# Mutating a nanobody against a Blepharisma stoltei glutaredoxin domain

The target, from a glutaredoxin domain-containing protein of Blepharisma stoltei: MGAYCCSSQEPTRDDFSIENEVKDSNVVVFSKPGCTDSLRAKTLLYSIDALPKVIEVNKRTYYLKEKLKLETKQESFPYVFIAGKFIGGYEELQNQINKGTIQKMLKDENNKQTQ

The starting binder, a 120-residue nanobody: EVQLAESGGGLVEPGGSLRLSCAASGRNLGNVNFGWGRQAPGKQRELVATIAGNGIELYVDSVKGRFTISRDNAKNTVYLQMNSLKPEDTAVYYCNANDFRRLGSIEESWGQGTQVTVSS

Co-folded model of the target and the binder:
């Protein structure tokens, strides 16, 4: 009877793992539809020939946002992972690209895969 | 330091087409990512299409297949061809420039905007 008043539980699914989603691709972007910074991040990655695996997060998959927030401590989209490491959002990605860090991480990962 | 001037907006019936132009001026424009954003009444401005310096185009799902972004580097002009227009495309459209290779604060520029109205 009072369930709408006293229960606002959004279940967290322990069977989902960010690690599992990011381990099969060197470049992963968790993106929100209509998010300007998500589009900016994808554009930036394409500009350095780093083709991302894009995971779209919407209202049906809200628990992904909660897991991302918990594991990364970041509130806002996008969530960018390079070689399994969390980089941050658009501003952090741009900064690391300007430093050449992203390019080096991707070059190092490609060398491992060509052995 | 990138300056942007949009043109080509207007009133069009649903299903119609418009072509927006954005004249860009500034130095070293080859390193600039361009885009088109829009702002409908009461909504936040959103990017809908981008074109990178290397020519790669990206679109949001709501315009994919209907809108085409392009750039003419010889004329420093960016275009948005909008086909199959819908009433929900009604907005002020802004040209966008992002020079991702500048150090320090990100240099993002927006134009003054051009109104697109799809009659409903």
């Amino acid at each position: 009877m009072g369930a709408y008043c006293c229960s606002s539980q959004e279940p967290t699914r322990d069977d989902f793992s960010i690690e599992n989603e990011v381990k099969d691709s060197n470049v992963v972007v968790f993106s929100k539809p209509g998010c300007t910074d998500s589009l900016r991040a994808k554009t930036l990655l394409y500009s350095i020939d780093a083709l991302p695996k894009v995971i779209e997060v919407n209202k049906r998959t809200y628990y992904l946002k909660e897991k991302l927030k918990l594991e990364t401590k970041q509130e806002s989209f996008p969530y960018v992972f390079i070689a399994g490491k969390f980089i941050g959002g658009y501003e952090e990605l741009q900064n690391q690209i300007n430093k050449g860090t992203i390019q080096k991480m991707l070059k190092d990962e490609n060398n491992k895969q060509t052995q | 330091e990138v300056q942007l001037a949009e043109s080509g907006g207007g009133l069009v019936e649903p299903g119609g087409s418009l072509r927006l132009s954005c004249a860009a001026s500034g130095r070293n424009l080859g390193n600039v990512n361009f885009g088109w954003g829009r702002q409908a009444p009461g909504k936040q401005r959103e990017l809908v299409a981008t074109i990178a310096g290397n020519g790669i185009e990206l679109y949001v799902d709501s315009v994919k297949g209907r809108f085409t972004i392009s750039r003419d580097n010889a004329k420093n002009t960016v275009y948005l061809q909008m086909n199959s227009l819908k009433p929900e495309d009604t907005a002020v459209y802004y040209c966008n420039a992002n020079d991702f290779r500048r150090l320090g604060s990100i240099e993002e520029s927006w134009g003054q905007g051009t109104q697109v109205t799809v009659s409903s």

The site centers on a target helix bearing Thr36, Leu39, Arg40, Lys42, Thr43, Leu44, Tyr46 and Ser47, with helical Tyr90, Gln94 and Asn98 nearby. At the start, the binder's CDR2 covers the target's Leu39, Lys42, Thr43, Tyr46 and Ser47. CDR1 also touches target Thr43, the framework meets target Thr36, and CDR3 reaches the rest.

All structures and effects here come from computation, not experiment. Numbering runs sequentially along each chain, with no antibody scheme. Mutations are always in the binder, and "the template" means the best design so far.

## p.Ala52Val + p.Gly53His + p.Glu57Thr

In CDR2, Ala52 rests against target Ser47, while Gly53 and Glu57 have no stable contacts. Consider this trio, which is predicted to improve binding and becomes the template.

Val52 now reaches target Tyr46 as well, and His53 lies against target Ser47 and hydrogen-bonds to its backbone. Thr57 touches nothing consistently. Better coverage of the helix end plausibly outweighs two losses: binder Asn54's hydrogen bond to the target Tyr46 backbone and binder Phe100's packing on target Leu44.

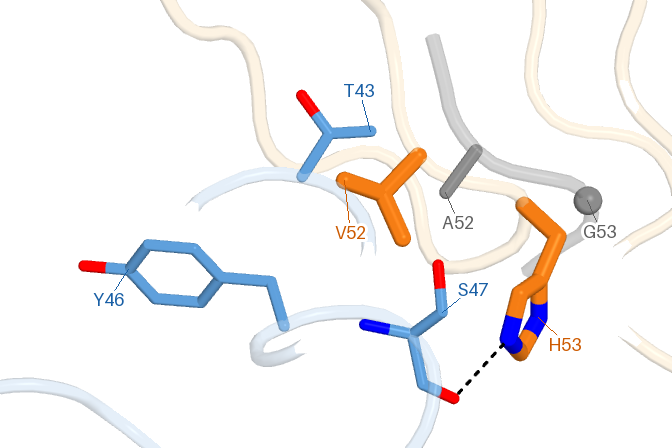
Close-up of p.Ala52Val + p.Gly53His by target Thr43, Tyr46 and Ser47, with old side chains gray, new ones orange and target residues blue. Only one of the repeated predictions is pictured each time, with dashes for its possible hydrogen bonds; the description keeps to bonds found in a majority of the models.

## p.Glu107Val

Glu107, in CDR3, has no lasting contact with the target. Applied to the template, this mutation is neutral for predicted binding and is not kept. Valine makes no contact either, which probably explains why dropping the charge matters so little.

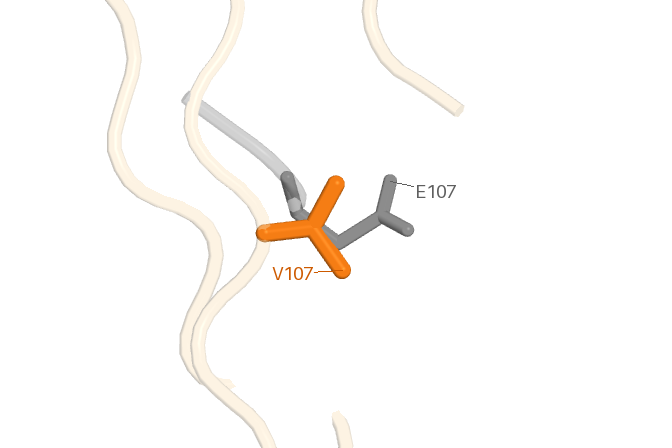
Close-up of p.Glu107Val, with no target residue near enough to draw.

## p.Asn33Ser + p.Leu103Glu + p.Ser105Tyr

CDR1's Asn33 sits against target Thr43. In CDR3, Leu103 and Ser105 only graze target Asn98 and Gln94, respectively. It seems from the model that this mutant binds far less strongly than the template.

Ser33 trades the Thr43 packing for a hydrogen bond to target Ser47, while Glu103 and Tyr105 remain peripheral. Some packing even appears elsewhere, so the contacts don't readily explain the drop.

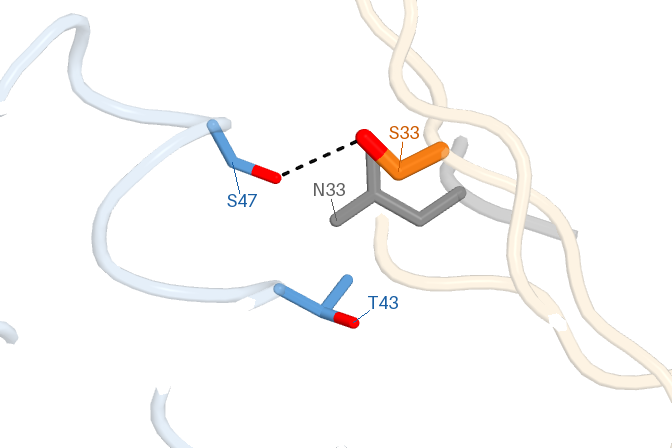
Close-up of p.Asn33Ser with target Thr43 and Ser47.

## p.Thr50Phe + p.Leu58Gly + p.Phe100Met

CDR2's Thr50 packs against target Leu39 and Thr43 and hydrogen-bonds to the latter. Leu58 spans target Leu39, Lys42, Thr43 and Tyr46, and CDR3's Phe100 lies on target Ser47 and Ile48. With these mutations introduced, predicted affinity falls sharply.

No reliable pose emerges. A ring at 50 may crowd the helix, and glycine at 58 removes a well-connected side chain, but the effects can't be separated.

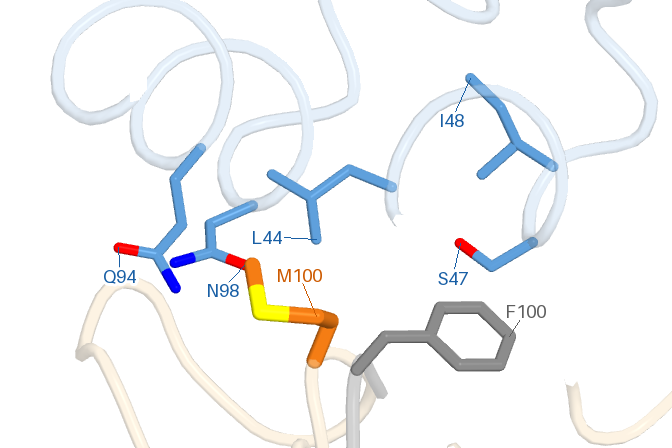
Close-up of p.Phe100Met with target Leu44, Ser47, Ile48, Gln94 and Asn98.

## p.Val52Phe + p.Asn54Arg + p.Leu58Gly

Val52 contacts target Tyr46 and Ser47, Asn54 skims target Tyr46 and Asp49, and Leu58 lies across the helix. Flagging this mutant as probably much looser than the template in the prediction.

Again the binder cannot be placed with confidence. Glycine at 58 is the shared suspect, although phenylalanine could also be too big for position 52.

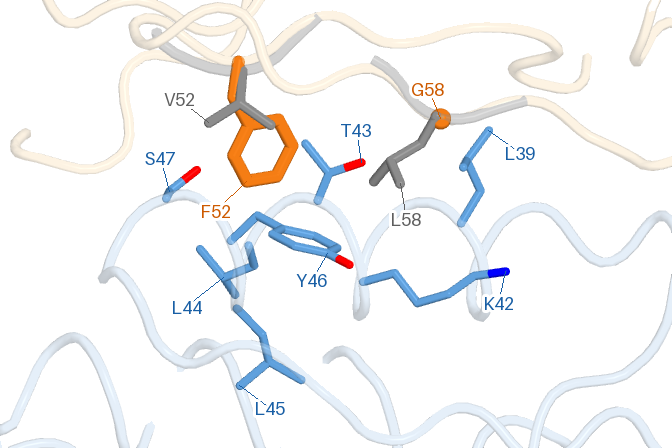
Close-up of p.Val52Phe + p.Leu58Gly laid onto the template's pose, by target residues including Leu39, Thr43, Tyr46 and Ser47.

## p.Asn98Leu + p.Asp99Gly + p.Ile106Tyr

In the current template, binder Asn98 only brushes target Tyr90, and Asp99 and Ile106 have no stable contacts. Consider this CDR3 set, which tends toward better computed binding and becomes the new template.

Leu98 nestles against target Arg40, Thr43 and Leu44. Gly99 and Tyr106 lightly touch target Leu44 and Gln94, respectively, while binder Phe100 leaves target Ser47. Leucine plausibly suits the nonpolar parts of that patch better than an amide does, though all three mutations may contribute.

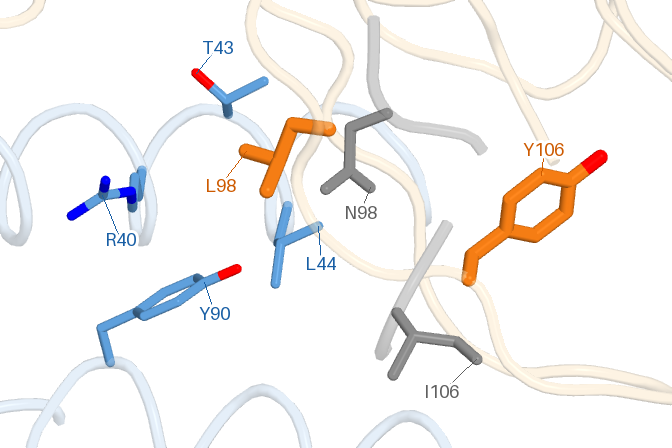
Close-up of p.Asn98Leu + p.Ile106Tyr with target Arg40, Thr43, Leu44 and Tyr90.

## p.Asn33Lys + p.Tyr59His + p.Tyr106Pro

Asn33 contacts target Thr43, while Tyr59 and Tyr106 just reach target Leu39 and Gln94, respectively. Applied to the template, these mutations strongly disfavor predicted binding.

There is no trustworthy pose to inspect. Lysine adds length and positive charge near a helix already carrying Arg40 and Lys42, and proline could distort CDR3, but both are guesses.

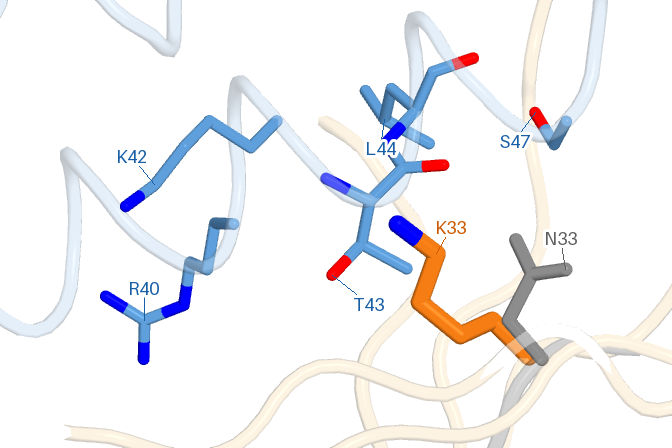
Close-up of p.Asn33Lys laid onto the template's pose, with target Arg40, Lys42, Thr43, Leu44 and Ser47.

## p.Asn31Ser + p.Phe100Leu + p.Arg101Ser

CDR1's Asn31 has no steady partner, Phe100 now leans on target Ile97, and Arg101 grazes target Asn98. It seems, computationally, that this mutant binds about as strongly as the template, which stays.

None of the new residues holds a contact. Binder Asn33 gains a hydrogen bond to target Ser47, binder Tyr106 picks up target Leu44, and binder Leu98 loses target Thr43. Either the Phe100 ring is dispensable or the other changes compensate.

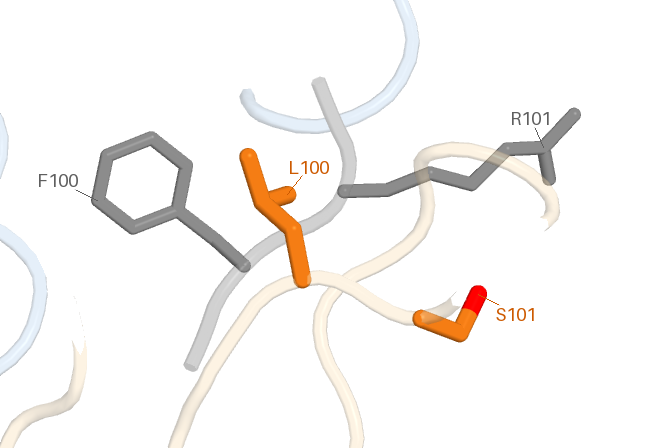
Close-up of p.Phe100Leu + p.Arg101Ser, with the old binder laid onto the new pose and no target residue near enough to draw.

## p.Asn33Ser + p.Val52Ser + p.Glu108Gln

Asn33 touches target Thr43, Val52 covers target Tyr46 and Ser47, and CDR3's Glu108 forms a salt bridge with target Arg40. With these mutations in place, modelled affinity drops steeply.

No convincing pose is found. Serine offers less nonpolar surface than valine, and neutral glutamine cannot form a salt bridge, so several losses may add up.

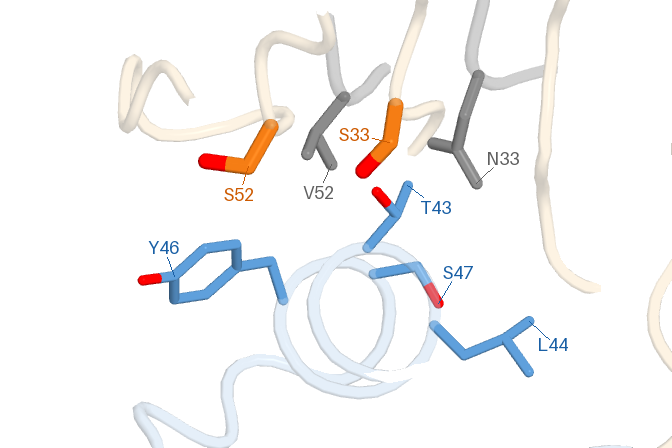
Close-up of p.Val52Ser + p.Asn33Ser with target Thr43, Leu44, Tyr46 and Ser47.

## p.His53Gln + p.Leu98Asn + p.Glu108Asp

His53 engages target Ser47, Leu98 sits on target Arg40, Thr43 and Leu44, and Glu108 pairs with target Arg40. Flagging this one as likely looser than the template, by prediction.

Gln53 keeps the packing and the backbone hydrogen bond, and Asp108 keeps the salt bridge. Binder Asn98 holds none of leucine's contacts, making it the likeliest cause.

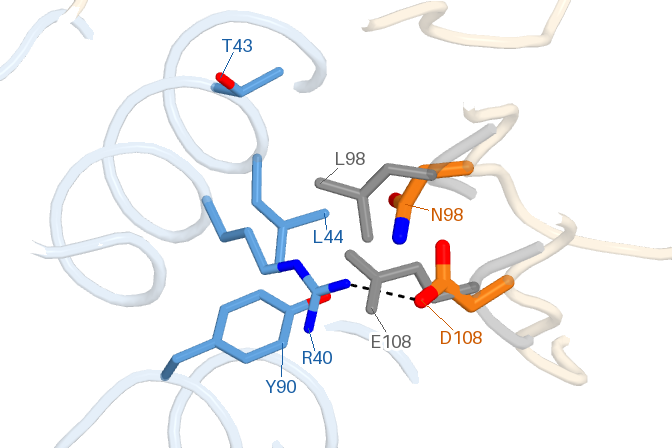
Close-up of p.Leu98Asn + p.Glu108Asp with target Arg40, Thr43, Leu44 and Tyr90.

## p.Val52Ala + p.His53Gly + p.Leu98Asn

Val52 and His53 cover target Tyr46 and Ser47 between them, and Leu98 meets target Arg40, Thr43 and Leu44. Consider returning all three to their starting residues, which greatly worsens predicted binding.

All three positions lose their contacts, and hydrogen bonds from binder Asn54 to target Asp49 and the Tyr46 backbone don't make up for it. The previous mutant shares p.Leu98Asn but suffers less, suggesting that the pair at 52 and 53 matters too.

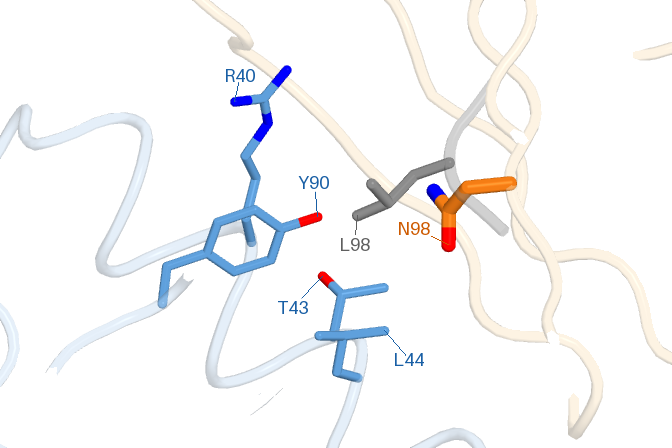
Close-up of p.Leu98Asn with target Arg40, Thr43, Leu44 and Tyr90.

## p.Arg102Ala

Arg102, in CDR3, has no regular target partner. Applied to the template, this mutation leaves computed binding about the same and is not adopted. Alanine has no partner either, so this side chain appears to contribute little. Binder Tyr106 gains packing on target Leu44 without evident benefit.

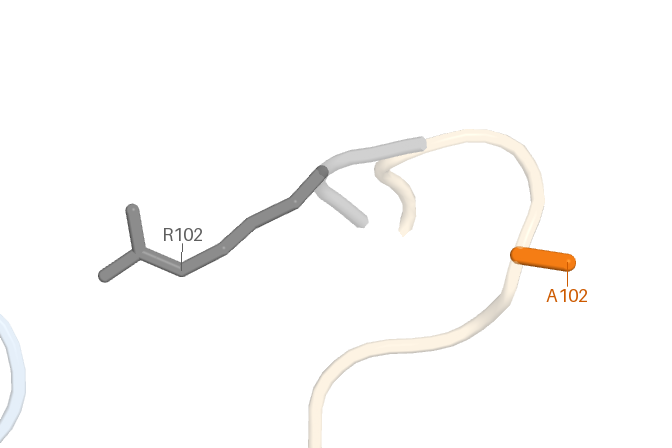
Close-up of p.Arg102Ala, with the old binder laid onto the new pose and no target residue near enough to draw.

## p.Thr50Ala

Thr50 packs against target Leu39 and Thr43, with a hydrogen bond to Thr43. It seems that this mutant, as modelled, binds much less strongly than the template.

Ala50 still touches target Thr43 but loses both the hydrogen bond and target Leu39. This single mutation shows that the position matters, probably because threonine supplies a hydroxyl for bonding and a methyl for packing.

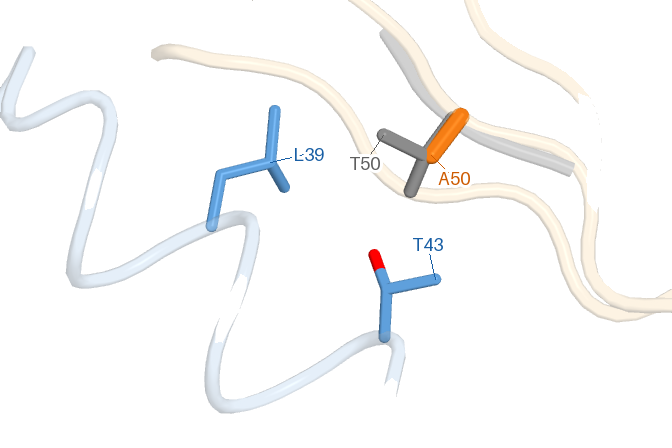
Close-up of p.Thr50Ala with target Leu39 and Thr43.

## p.Gly99Ser

Gly99 makes only glancing contact with target Leu44. With serine introduced, expected affinity falls a long way.

Ser99 has no stable contact. Binder Leu98 loses target Thr43 and binder Tyr106 gains target Leu44, but those shifts also appeared in a neutral mutant and explain little. CDR3 may need a backbone shape that glycine adopts more easily.

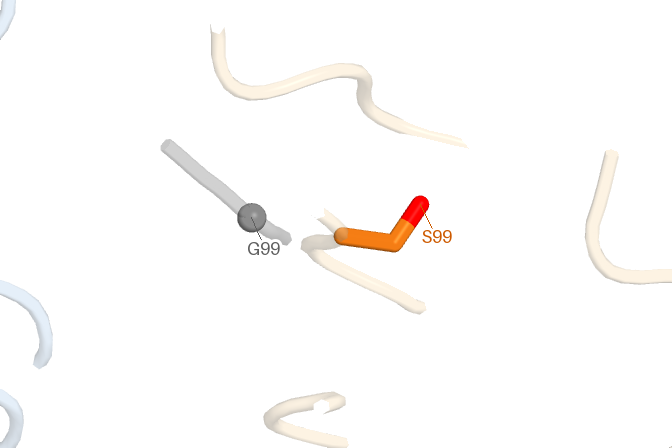
Close-up of p.Gly99Ser, with no target residue near enough to draw.

## p.Leu58Thr + p.Tyr59Ser + p.Arg101Lys

Leu58 spans target Leu39, Lys42, Thr43 and Tyr46, while Tyr59 and Arg101 skim target Leu39 and Asn98, respectively. Flagging this combination as predicted to be far looser than the template.

Thr58 retains target Leu39 and Tyr46 but loses Lys42 and Thr43. Ser59 stays marginal and Lys101 has no steady contact. The shorter side chain at 58 is the most plausible cause, though it isn't tested alone.

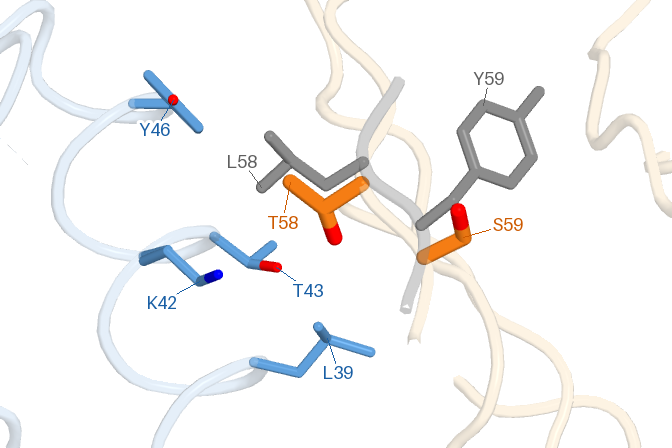
Close-up of p.Leu58Thr + p.Tyr59Ser with target Leu39, Lys42, Thr43 and Tyr46.

## p.Val52Thr + p.Ile56Val + p.Leu58Tyr

All three CDR2 residues touch target Tyr46, with Val52 also on target Ser47 and Leu58 on target Leu39, Lys42 and Thr43. Consider this set, which is computed to worsen binding severely.

No dependable pose results. The residues around target Tyr46 become more polar, shorter and bulkier, respectively, which may spoil a close fit.

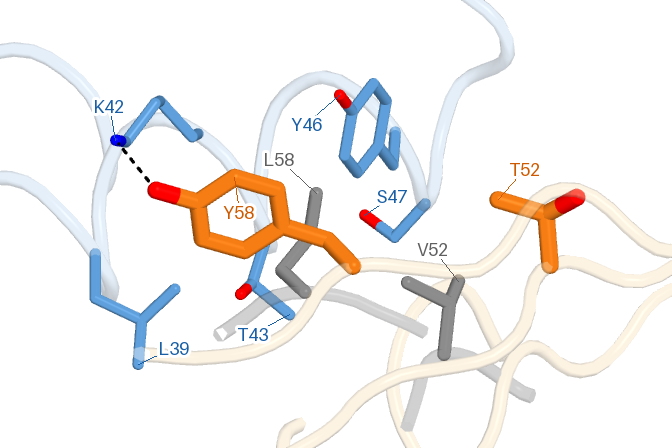
Close-up of p.Leu58Tyr + p.Val52Thr with target Leu39, Lys42, Thr43, Tyr46 and Ser47.

## p.Glu107Thr

Glu107 still has no consistent target contact. Applied to the template, threonine here is neutral for modelled binding and is not carried forward. Like valine earlier, it finds no partner, consistent with a position outside the interface.

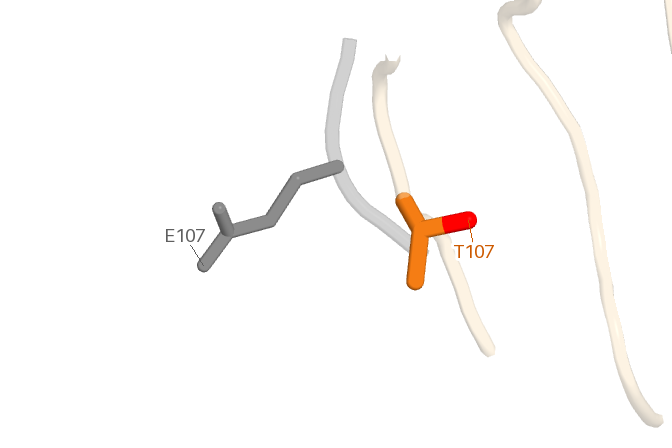
Close-up of p.Glu107Thr, with no target residue near enough to draw.

## p.Thr50Asn

Thr50 contacts target Leu39 and hydrogen-bonds to and packs against target Thr43. It seems from the prediction that this mutant binds less strongly than the template.

Asn50 preserves all those contacts, which may be why it costs less than alanine. The contacts don't explain the remaining loss, but a flat, polar amide may fit less snugly than branched threonine.

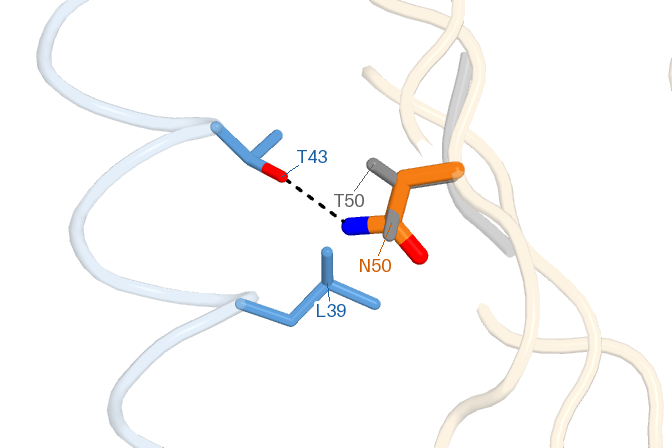
Close-up of p.Thr50Asn with target Leu39 and Thr43.

## p.Arg101Thr

Arg101 only brushes target Asn98. With threonine introduced, predicted affinity rises, and this mutant becomes the template.

Thr101 itself has no stable contact. Elsewhere, binder Val52 gains target Thr43, Asp61 gains target Pro33 and Tyr106 gains target Leu44, while Leu98 loses target Thr43. The benefit is probably indirect, perhaps a small reseating of the binder. Serine and lysine here came with other mutations, so they can't show whether threonine is special.

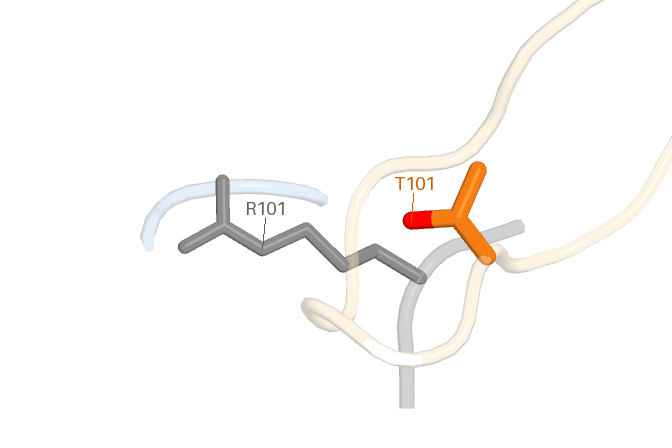
Close-up of p.Arg101Thr, with the old binder laid onto the new pose and no target residue near enough to draw.

## The best design and what the target wants

The best design overall: EVQLAESGGGLVEPGGSLRLSCAASGRNLGNVNFGWGRQAPGKQRELVATIVHNGITLYVDSVKGRFTISRDNAKNTVYLQMNSLKPEDTAVYYCNALGFTRLGSYEESWGQGTQVTVSS

It carries p.Ala52Val + p.Gly53His + p.Glu57Thr + p.Asn98Leu + p.Asp99Gly + p.Arg101Thr + p.Ile106Tyr. Its predicted binding is far better than the starting design's, and its interface is modelled with confidence.

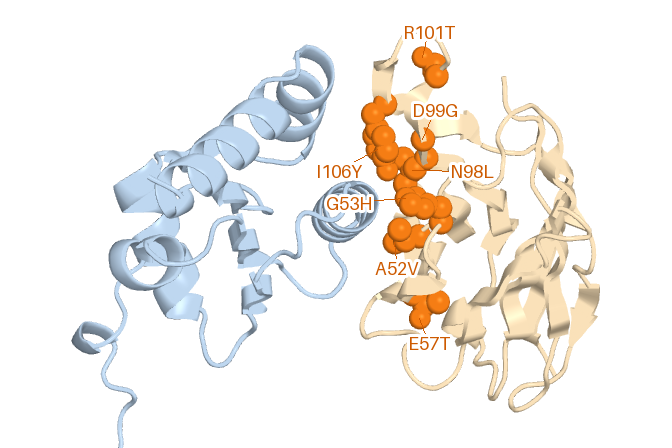
The whole final complex, with the target pale blue, the binder pale orange and side chains that differ from the start as orange spheres.

The predictions favor close CDR2 packing along the target helix from Leu39 to Ser47. That means threonine at binder position 50 to hydrogen-bond with target Thr43, and aliphatic Val52, Ile56 and Leu58 around target Tyr46. Position 53 suits a side chain that can bond to the target Ser47 backbone, as histidine and glutamine do. Binder Asn33 and framework Leu47 add contacts to target Thr43 and Thr36, respectively.

In CDR3, they favor Gly99, Thr101 and an acid at 108 facing target Arg40. Leu98 appears preferable to asparagine, although it is not among the final model's main contacts. Binder Tyr106 ends up against target Leu44, with backbone hydrogen bonds to target Gln94 and Asn98. Binder Phe100 rests on target Ile48 and Ile97 but may be replaceable, and positions 102 and 107 look tolerant.

The clearest things to avoid, according to the predictions, are alanine or asparagine at 50 and serine at 99. Replacing Asn33, Val52 or Leu58 also looks risky, though that evidence comes only from combined mutations.